# Designing a nanobody against a DUF3630 family protein

Target, a DUF3630 family protein from Gammaproteobacteria: MSWMPISKDALENEIASQCKDISDEELAYFNKIRVPLESVKIERWGNTESGFVVAKVGATIIFYEDIEEGFEITELNEQGAISDYGASQFTLQQVINQLRASTS

Starting nanobody, numbered sequentially along the chain: QVQLQESGGGLVQAGGSLRLSCAASGSTDIFRRMGWYRQAPGKQREFVAISKDEHTFYAGSVKGRFTISRDNAKNTVYLQMNSLEPEDTAVYYCNVKQKYVRYWGQGTQVTVSA

The predicted pose of the binder on its target:
């Protein structure tokens, strides 16, 4: 059975669910940096697949790594794809607070 | 509360093999996703392999050499590591997710000598 990436609707539900677990200040910041879900290519583990950018701050992007089921912070490569990211598996709250701390 | 116990690490010469095990306790549910990560000294932790539902995923550097498998009756995930190279030297961690919480093991050292 072939692998299927997370759908846009499922990711929107995941984000909405995690937004219920953050403070008003955290939510206000997220709303400032979030983008409409943008389809993007992910080059991962020898394959090219689809995923979504969730937020942007300058060159920094947040995306949902749907296989590991967590958020990651990275930059798009020269081809506009995600290809180099850590194994952080952040919650939404964690990525928000990491970005807020780095811009304060 | 989920508790993870890794085992099977050790010292091996290049070209050799090791089999890592990670037993999860503290839950009767079968985990949908169990995985292996590794961290070499001075480097960030990196993905090695994941078993998620009926799918397996491997980092490019280990594909064809490592095999992840699981025994759901024992809530245990394995990593068979063949054709080991010095670059595979790292602490190997298993990882599971239950609801929104991630659990990490304490790690098991794998050292591959030239």
């Amino acid at each position: 059975m072939s692998w299927m990436p997370i759908s846009k609707d499922a990711l929107e539900n995941e984000i909405a669910s995690q937004c219920k677990d953050i403070s008003d200040e955290e939510l206000a910041y997220f709303n400032k940096i979030r983008v409409p879900l943008e389809s993007v290519k992910i080059e991962r583990w020898g394959n090219t697949e689809s995923g979504f950018v969730v937020a942007k701050v300058g060159a920094t992007i947040i995306f949902y790594e749907d296989i590991e089921e967590g958020f990651e912070i990275t930059e798009l490569n020269e081809q506009g794809a995600i290809s180099d990211y850590g194994a952080s598996q952040f919650t939404l709250q964690q990525v928000i607070n990491q970005l807020r701390a780095s811009t304060s | 509360q989920v508790q993870l116990q890794e085992s099977g690490g050790g010292l091996v010469q290049a070209g050799g093999s090791l089999r890592l095990s990670c037993a999860a306790s503290g839950s009767t549910d079968i985990f949908r996703r169990m995985g292996w990560y590794r961290q070499a000294p001075g480097k960030q932790r990196e993905f090695v392999a994941i078993s998620k539902d009926e799918h397996t995923f491997y980092a490019g550097s280990v594909k064809g050499r490592f095999t992840i498998s699981r025994d759901n009756a024992k809530n245990t995930v394995y990593l068979q590591m063949n054709s080991l190279e010095p670059e595979d030297t790292a602490v190997y961690y298993c990882n599971v997710k239950q609801k929104y919480v991630r659990y990490w093991g304490q790690g098991t050292q794998v050292t591959v000598s030239a």

All structures and binding effects here are computed rather than measured, so experiments might show something different.

## Step 1: F57R/R102K

The binder's F57, in CDR2, packs against the target's W3, W45 and I67, while R102, in CDR3, hydrogen-bonds to Q89 and the backbone of E69 and Q89. The predicted effect of replacing both is negative, and the starting sequence remains the working design. No reliable pose emerges. Arginine may suit that hydrophobic patch poorly, but either substitution could be responsible.

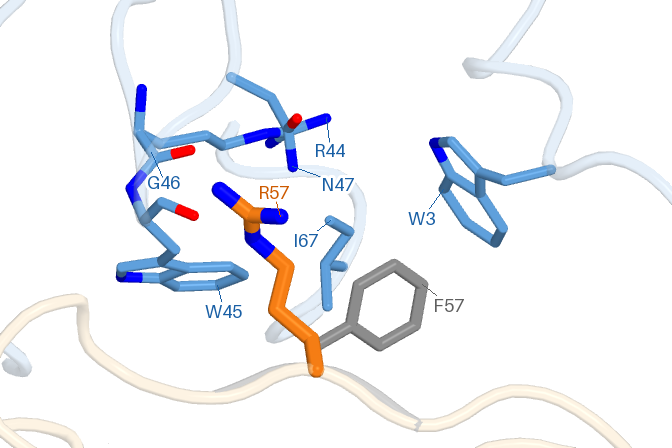
F57R (old side chain gray, new orange), overlaid on the earlier pose, with target W3, W45 and I67 in blue. Only one of the repeated predictions is pictured each time, with dashes for its possible hydrogen bonds; only those that persist from model to model count as bonds in the text.

## Step 2: R102Y

Here only the binder's R102 changes, the partner of target E69 and Q89. The variant ranks worse and is dropped. Its placement is uncertain; perhaps tyrosine is too bulky to reproduce the backbone hydrogen bonds.

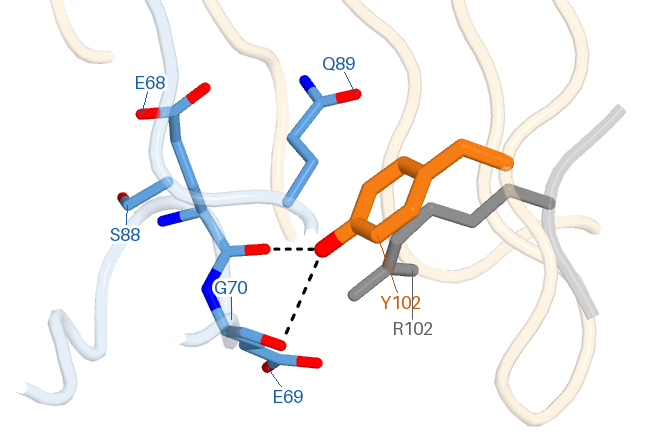
R102Y with target E68, E69 and Q89.

## Step 3: I50T

I50, in the binder's CDR2, lies against target I67 and E68. Threonine is predicted to be harmless but no better, so isoleucine stays. T50 hydrogen-bonds to E68, and binder R33 gains a salt bridge to it, which may offset the lost packing on I67.

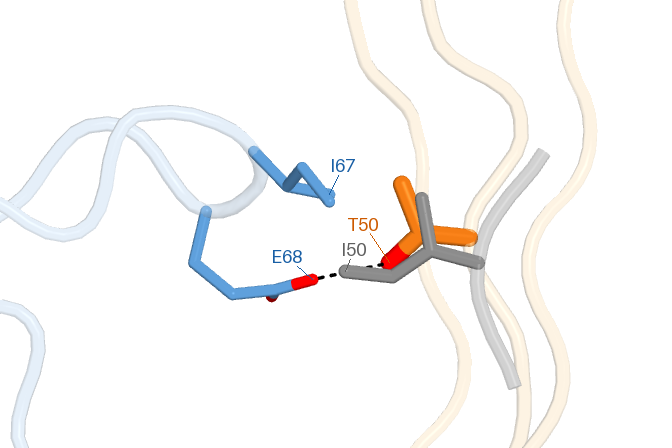
I50T with target I67 and E68.

## Step 4: R33E/K97L

The binder's R33, in CDR1, hydrogen-bonds to target Q89 and the E68 backbone; K97, in CDR3, forms a salt bridge with E69. The pair is computed to be strongly unfavorable and is discarded. No dependable pose is found. Removing positive charges and adding a negative one beside target glutamates is a plausible cause.

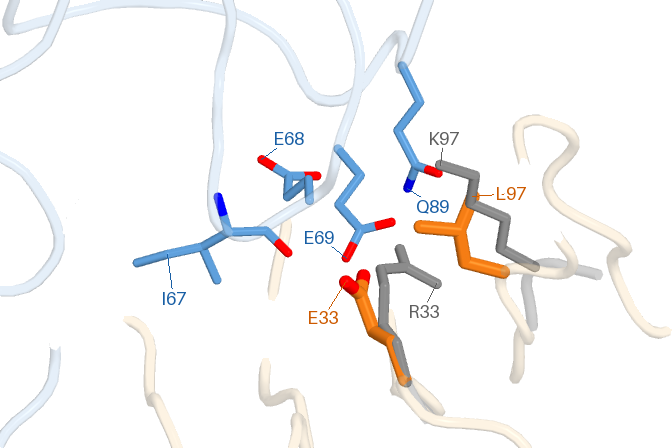
R33E/K97L, overlaid on the earlier pose, with target E68, E69 and Q89.

## Step 5: R33P

Proline cannot supply the hydrogen bonds that binder R33 makes to target E68 and Q89. The ranking hardly moves, and the working design is unchanged. P33 packs on E69, while binder R102 picks up the E68 backbone and Y100 loses target S17. Nonpolar contact can apparently stand in for arginine here.

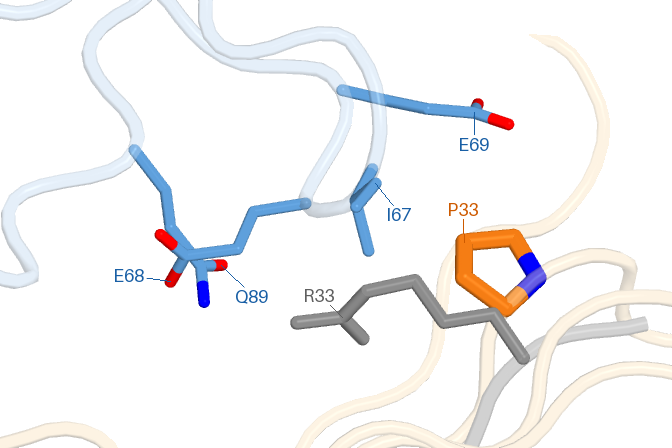
R33P with target E68, E69 and Q89.

## Step 6: K97R

This substitution keeps the positive charge with which binder K97 pairs with target E69. The predicted effect is neutral, and lysine is retained. R97 trades the salt bridge for hydrogen bonds to the E68 and E69 backbone. Binder R33 gains contacts as Y37 loses some, so the changes seem to cancel.

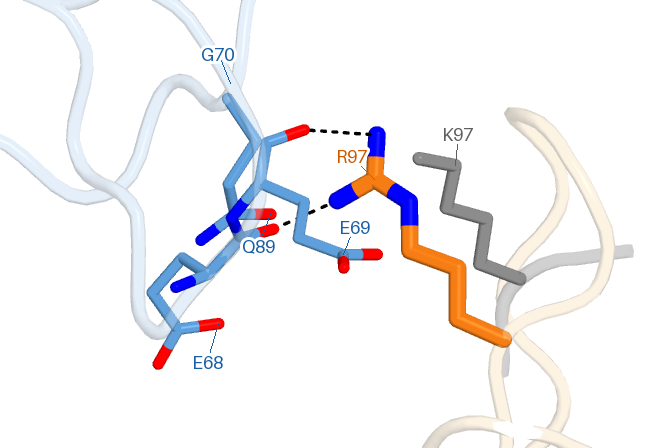
K97R with target E68 and E69.

## Step 7: K52H

In CDR2, binder K52 packs on target W3, I67 and E69, hydrogen-bonds to the D66 backbone and forms a salt bridge with E69. Histidine ranks far worse and is rejected. The complex has no trustworthy pose. Shorter and mostly uncharged, histidine probably cannot match lysine's reach or charge pairing.

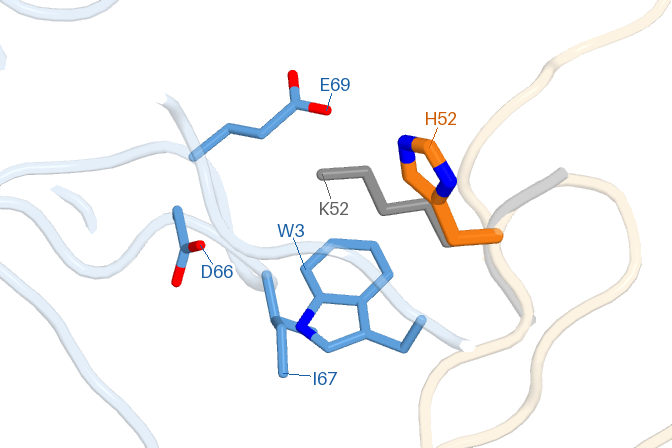
K52H, overlaid on the earlier pose, with target W3, D66, I67 and E69.

## Step 8: N95W

N95, at the base of the binder's CDR3, only grazes target Q89. Tryptophan is predicted to be harmful, so asparagine stays. The pose becomes uncertain, possibly because the large ring crowds its neighbors.

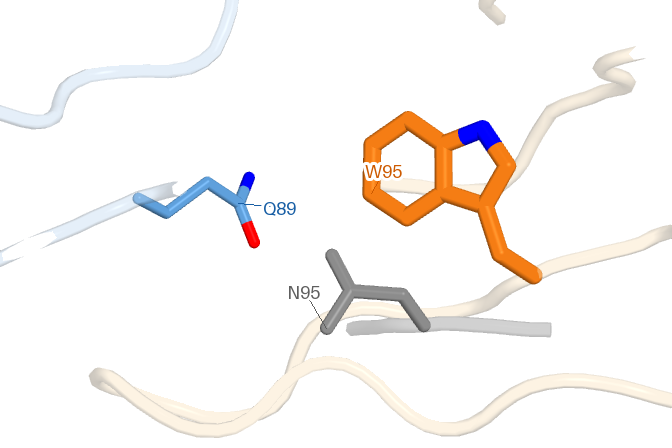
N95W with target Q89.

## Step 9: I50R/E54N

Binder I50 rests on target I67 and E68, whereas nearby E54 has no lasting target contact. The predicted effect is negative, and neither substitution is kept. Without a settled pose, crowding by arginine is only a guess, and E54N may contribute.

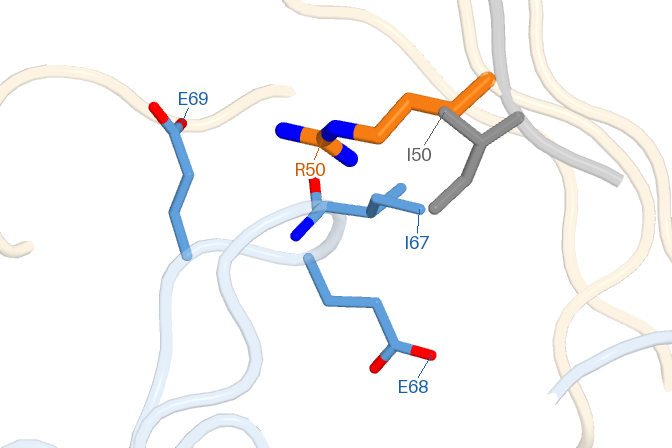
I50R with target I67, E68 and E69.

## Step 10: I50N/Y100T

These substitutions alter binder I50, against target I67 and E68, and Y100 in CDR3, which hydrogen-bonds to target S17. The variant ranks worse and is set aside. It cannot be placed reliably. Since polar threonine is tolerated at 50, polarity alone is an insufficient explanation.

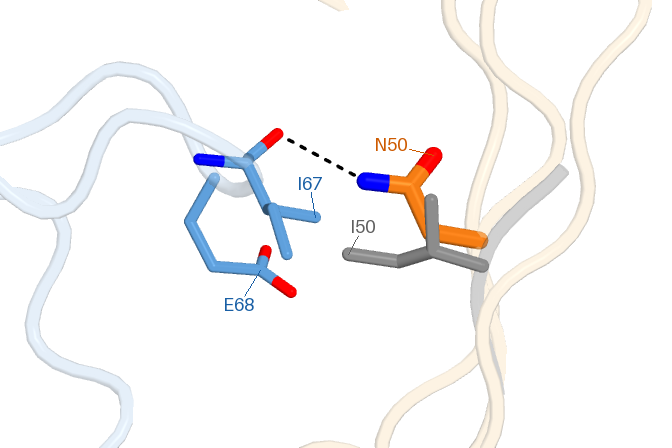
I50N with target I67 and E68.

## Step 11: R33L

Leucine replaces binder R33, the hydrogen-bond donor to target Q89 and the E68 backbone. The modelled interface improves, and this becomes the working design. L33 packs on both E68 and E69, presumably against their nonpolar stems. Binder K52 gains a hydrogen bond to the I67 backbone, R102 swaps the Q89 backbone for that of E68, and W104 meets Q89. Even acidic residues offer surface for hydrophobic packing.

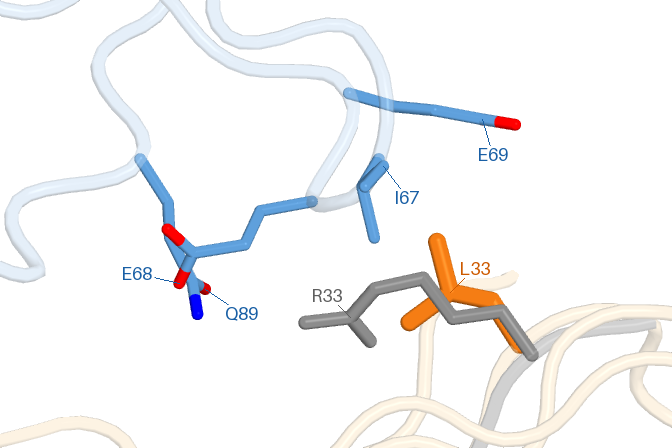
R33L with target E68, E69 and Q89.

## Step 12: K52I/R102Y

Binder K52 now bonds to the backbone of target D66 and I67 and pairs with E69; R102 bonds to Q89 and the backbone of E68 and E69. Replacing both is computed to be very unfavorable, and both are retained. No convincing pose remains. R102Y already ranks worse alone, and losing lysine's charge probably compounds the problem.

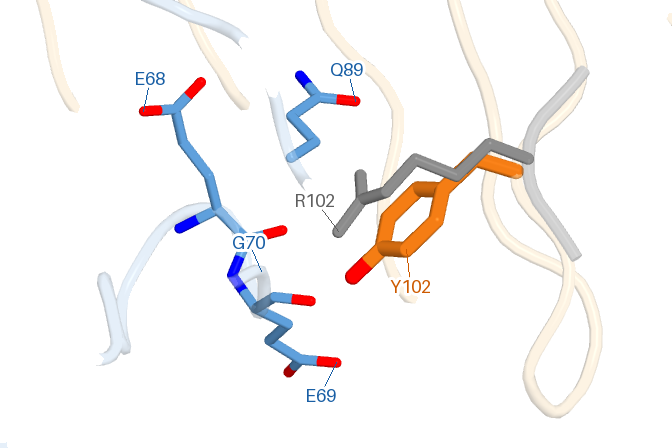
R102Y, overlaid on the earlier pose, with target E68, E69 and Q89.

## Step 13: I50L/H55D

In the binder's CDR2, I50 touches target I67 and E68, and H55 packs on S2 and W3. The predicted effect is positive, and both substitutions are carried forward. L50 packs only on I67. D55 lies against M1 and W3 and hydrogen-bonds to the S2 side chain and the backbone of S2 and W3. Aspartate is well suited to accepting bonds from exposed backbone amides, although the pairing leaves its share of the gain unknown.

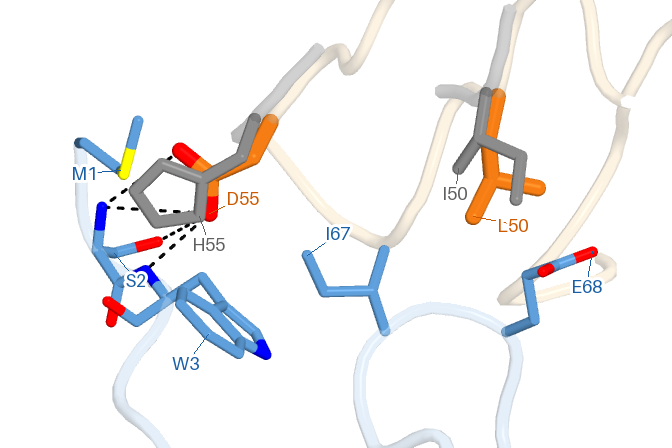
I50L/H55D with target M1, S2, W3, I67 and E68.

## Step 14: Y100I/V101T

In the working design, binder Y100 hydrogen-bonds to target E14 and packs on Q18; V101 makes no persistent contact. The pair is predicted to be helpful and is adopted. I100 packs on Q18 and T91, T101 stays clear of the target, and binder W104 regains a contact with Q89 lost in the previous step. Isoleucine may fit this edge more snugly, but an indirect effect of T101 is possible.

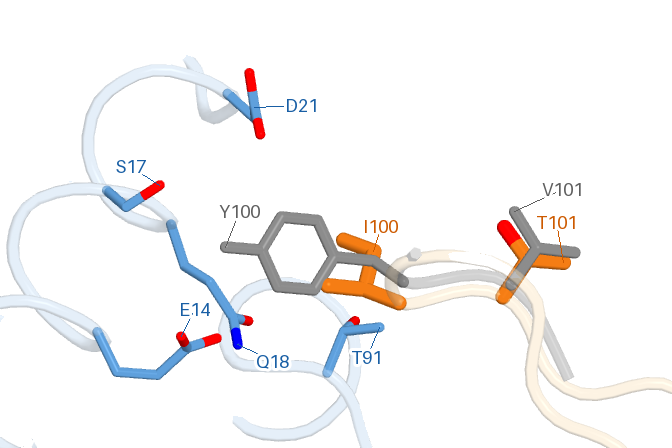
Y100I/V101T with target E14, Q18 and T91.

## Step 15: L33S/D55M

Binder L33 covers target E68 and E69, while D55 hydrogen-bonds to S2 and W3. This variant ranks much worse and is abandoned. Its pose is unresolved. Serine offers little packing surface and methionine lacks aspartate's acceptor oxygens, so both may contribute.

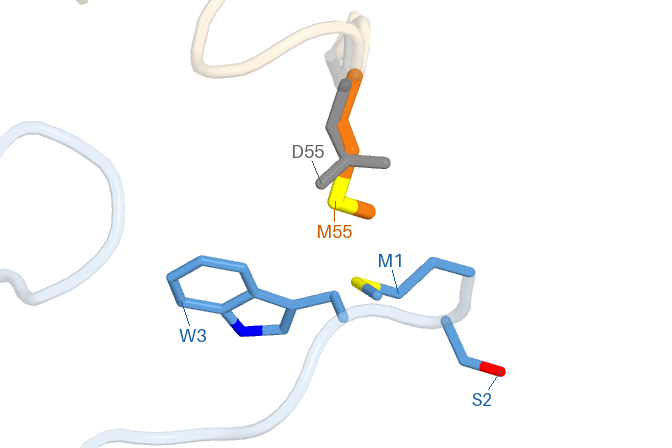
D55M with target M1, S2 and W3.

## Step 16: D55Y

This time binder D55, bonded to target S2 and W3, changes alone. The modelled interface deteriorates, so aspartate stays. Y55 packs on M1, S2 and W3 and bonds to the M1 and S2 backbone, but the bonds to the S2 side chain and W3 backbone disappear, as does binder F57's contact with M1. A compact acceptor seems to fit better than a ring.

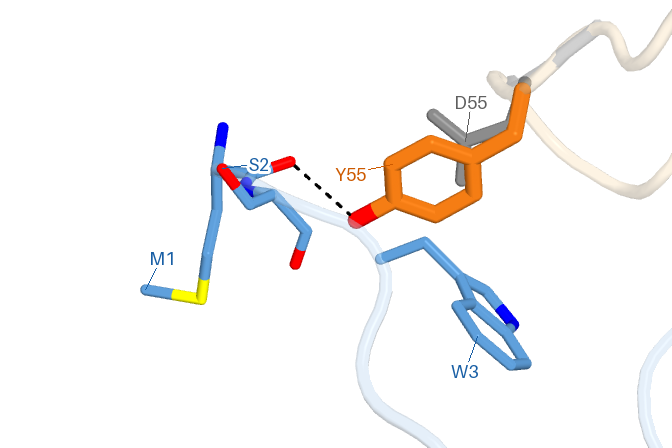
D55Y with target M1, S2 and W3.

## Step 17: R102H

Binder R102 hydrogen-bonds to the backbone of target E68 and E69, and both bonds to and packs on Q89. Histidine is computed to be favorable and joins the working design. H102 keeps the backbone bonds and the packing, though not the bond to Q89. In the binder's framework, Q44 now reaches target D84 and G86, and R45 forms a backbone-to-backbone bond with A87. A donor smaller than arginine or tyrosine may let the framework settle closer.

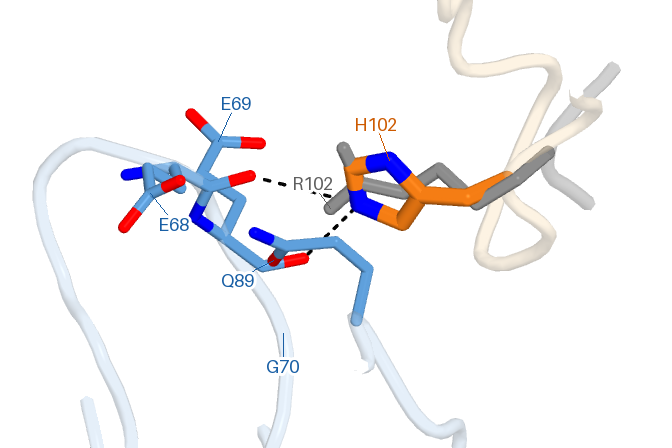
R102H with target E68, E69 and Q89.

## Step 18: L33V

Valine shortens binder L33, which packs on target E68 and E69. The predicted effect is strongly negative, and leucine is kept. V33 scarcely reaches either glutamate, and the framework's hydrogen bonds to target D84 and A87 vanish. Lost packing is a likely cause, though size cannot be the whole story, since proline is tolerated in the starting design.

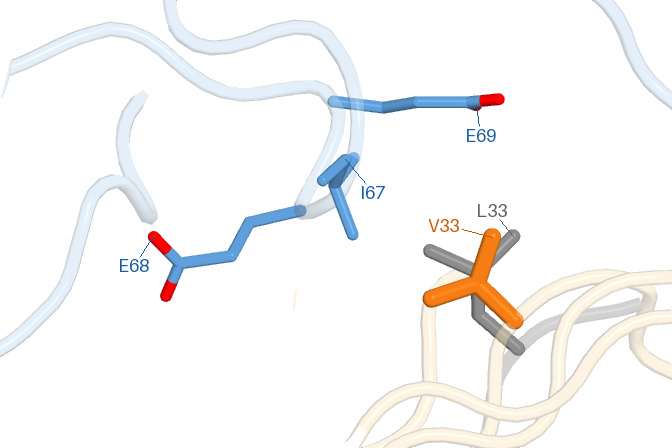
L33V with target E68 and E69.

## What the predictions favor

The best design comes from step 17 and carries R33L/I50L/H55D/Y100I/V101T/R102H. It ranks far better than the start, with a confidently predicted interface.

Final sequence: QVQLQESGGGLVQAGGSLRLSCAASGSTDIFRLMGWYRQAPGKQREFVALSKDEDTFYAGSVKGRFTISRDNAKNTVYLQMNSLEPEDTAVYYCNVKQKITHYWGQGTQVTVSA

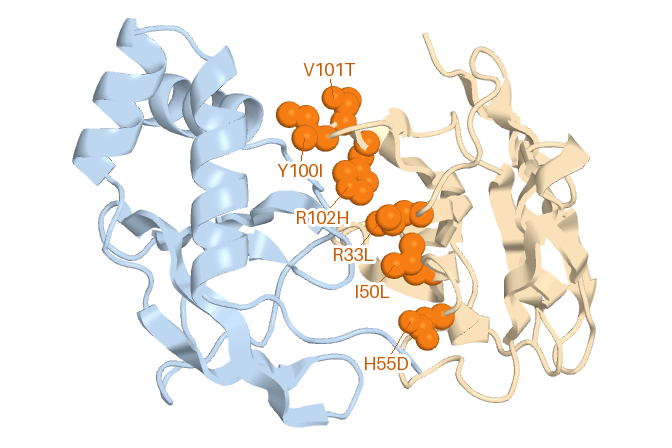
The final complex, with the target pale blue, the binder pale orange and the changed side chains as orange spheres.

The modelled interface centers on the target's D66 to E69. The predictions favor positive charges around E69, from binder R32, K52 and K97, together with leucine at 33 to pack on E68 and E69. At 102 they favor histidine, a compact donor to the target backbone.

Target W3, W45 and I67 take hydrophobic partners, supplied by binder F47, L50 and F57. The target's N-terminus favors a short acceptor, aspartate, at 55. At the edges, binder I100 meets Q18 and T91, while framework residues Y37, Q44, R45 and W104 engage the stretch from D84 to Q89.

The predictions argue against histidine at 52, valine at 33, tyrosine at 55 or 102, and tryptophan at 95. Acid at 33 and arginine at 50 or 57 also look risky, although that evidence comes only from paired substitutions.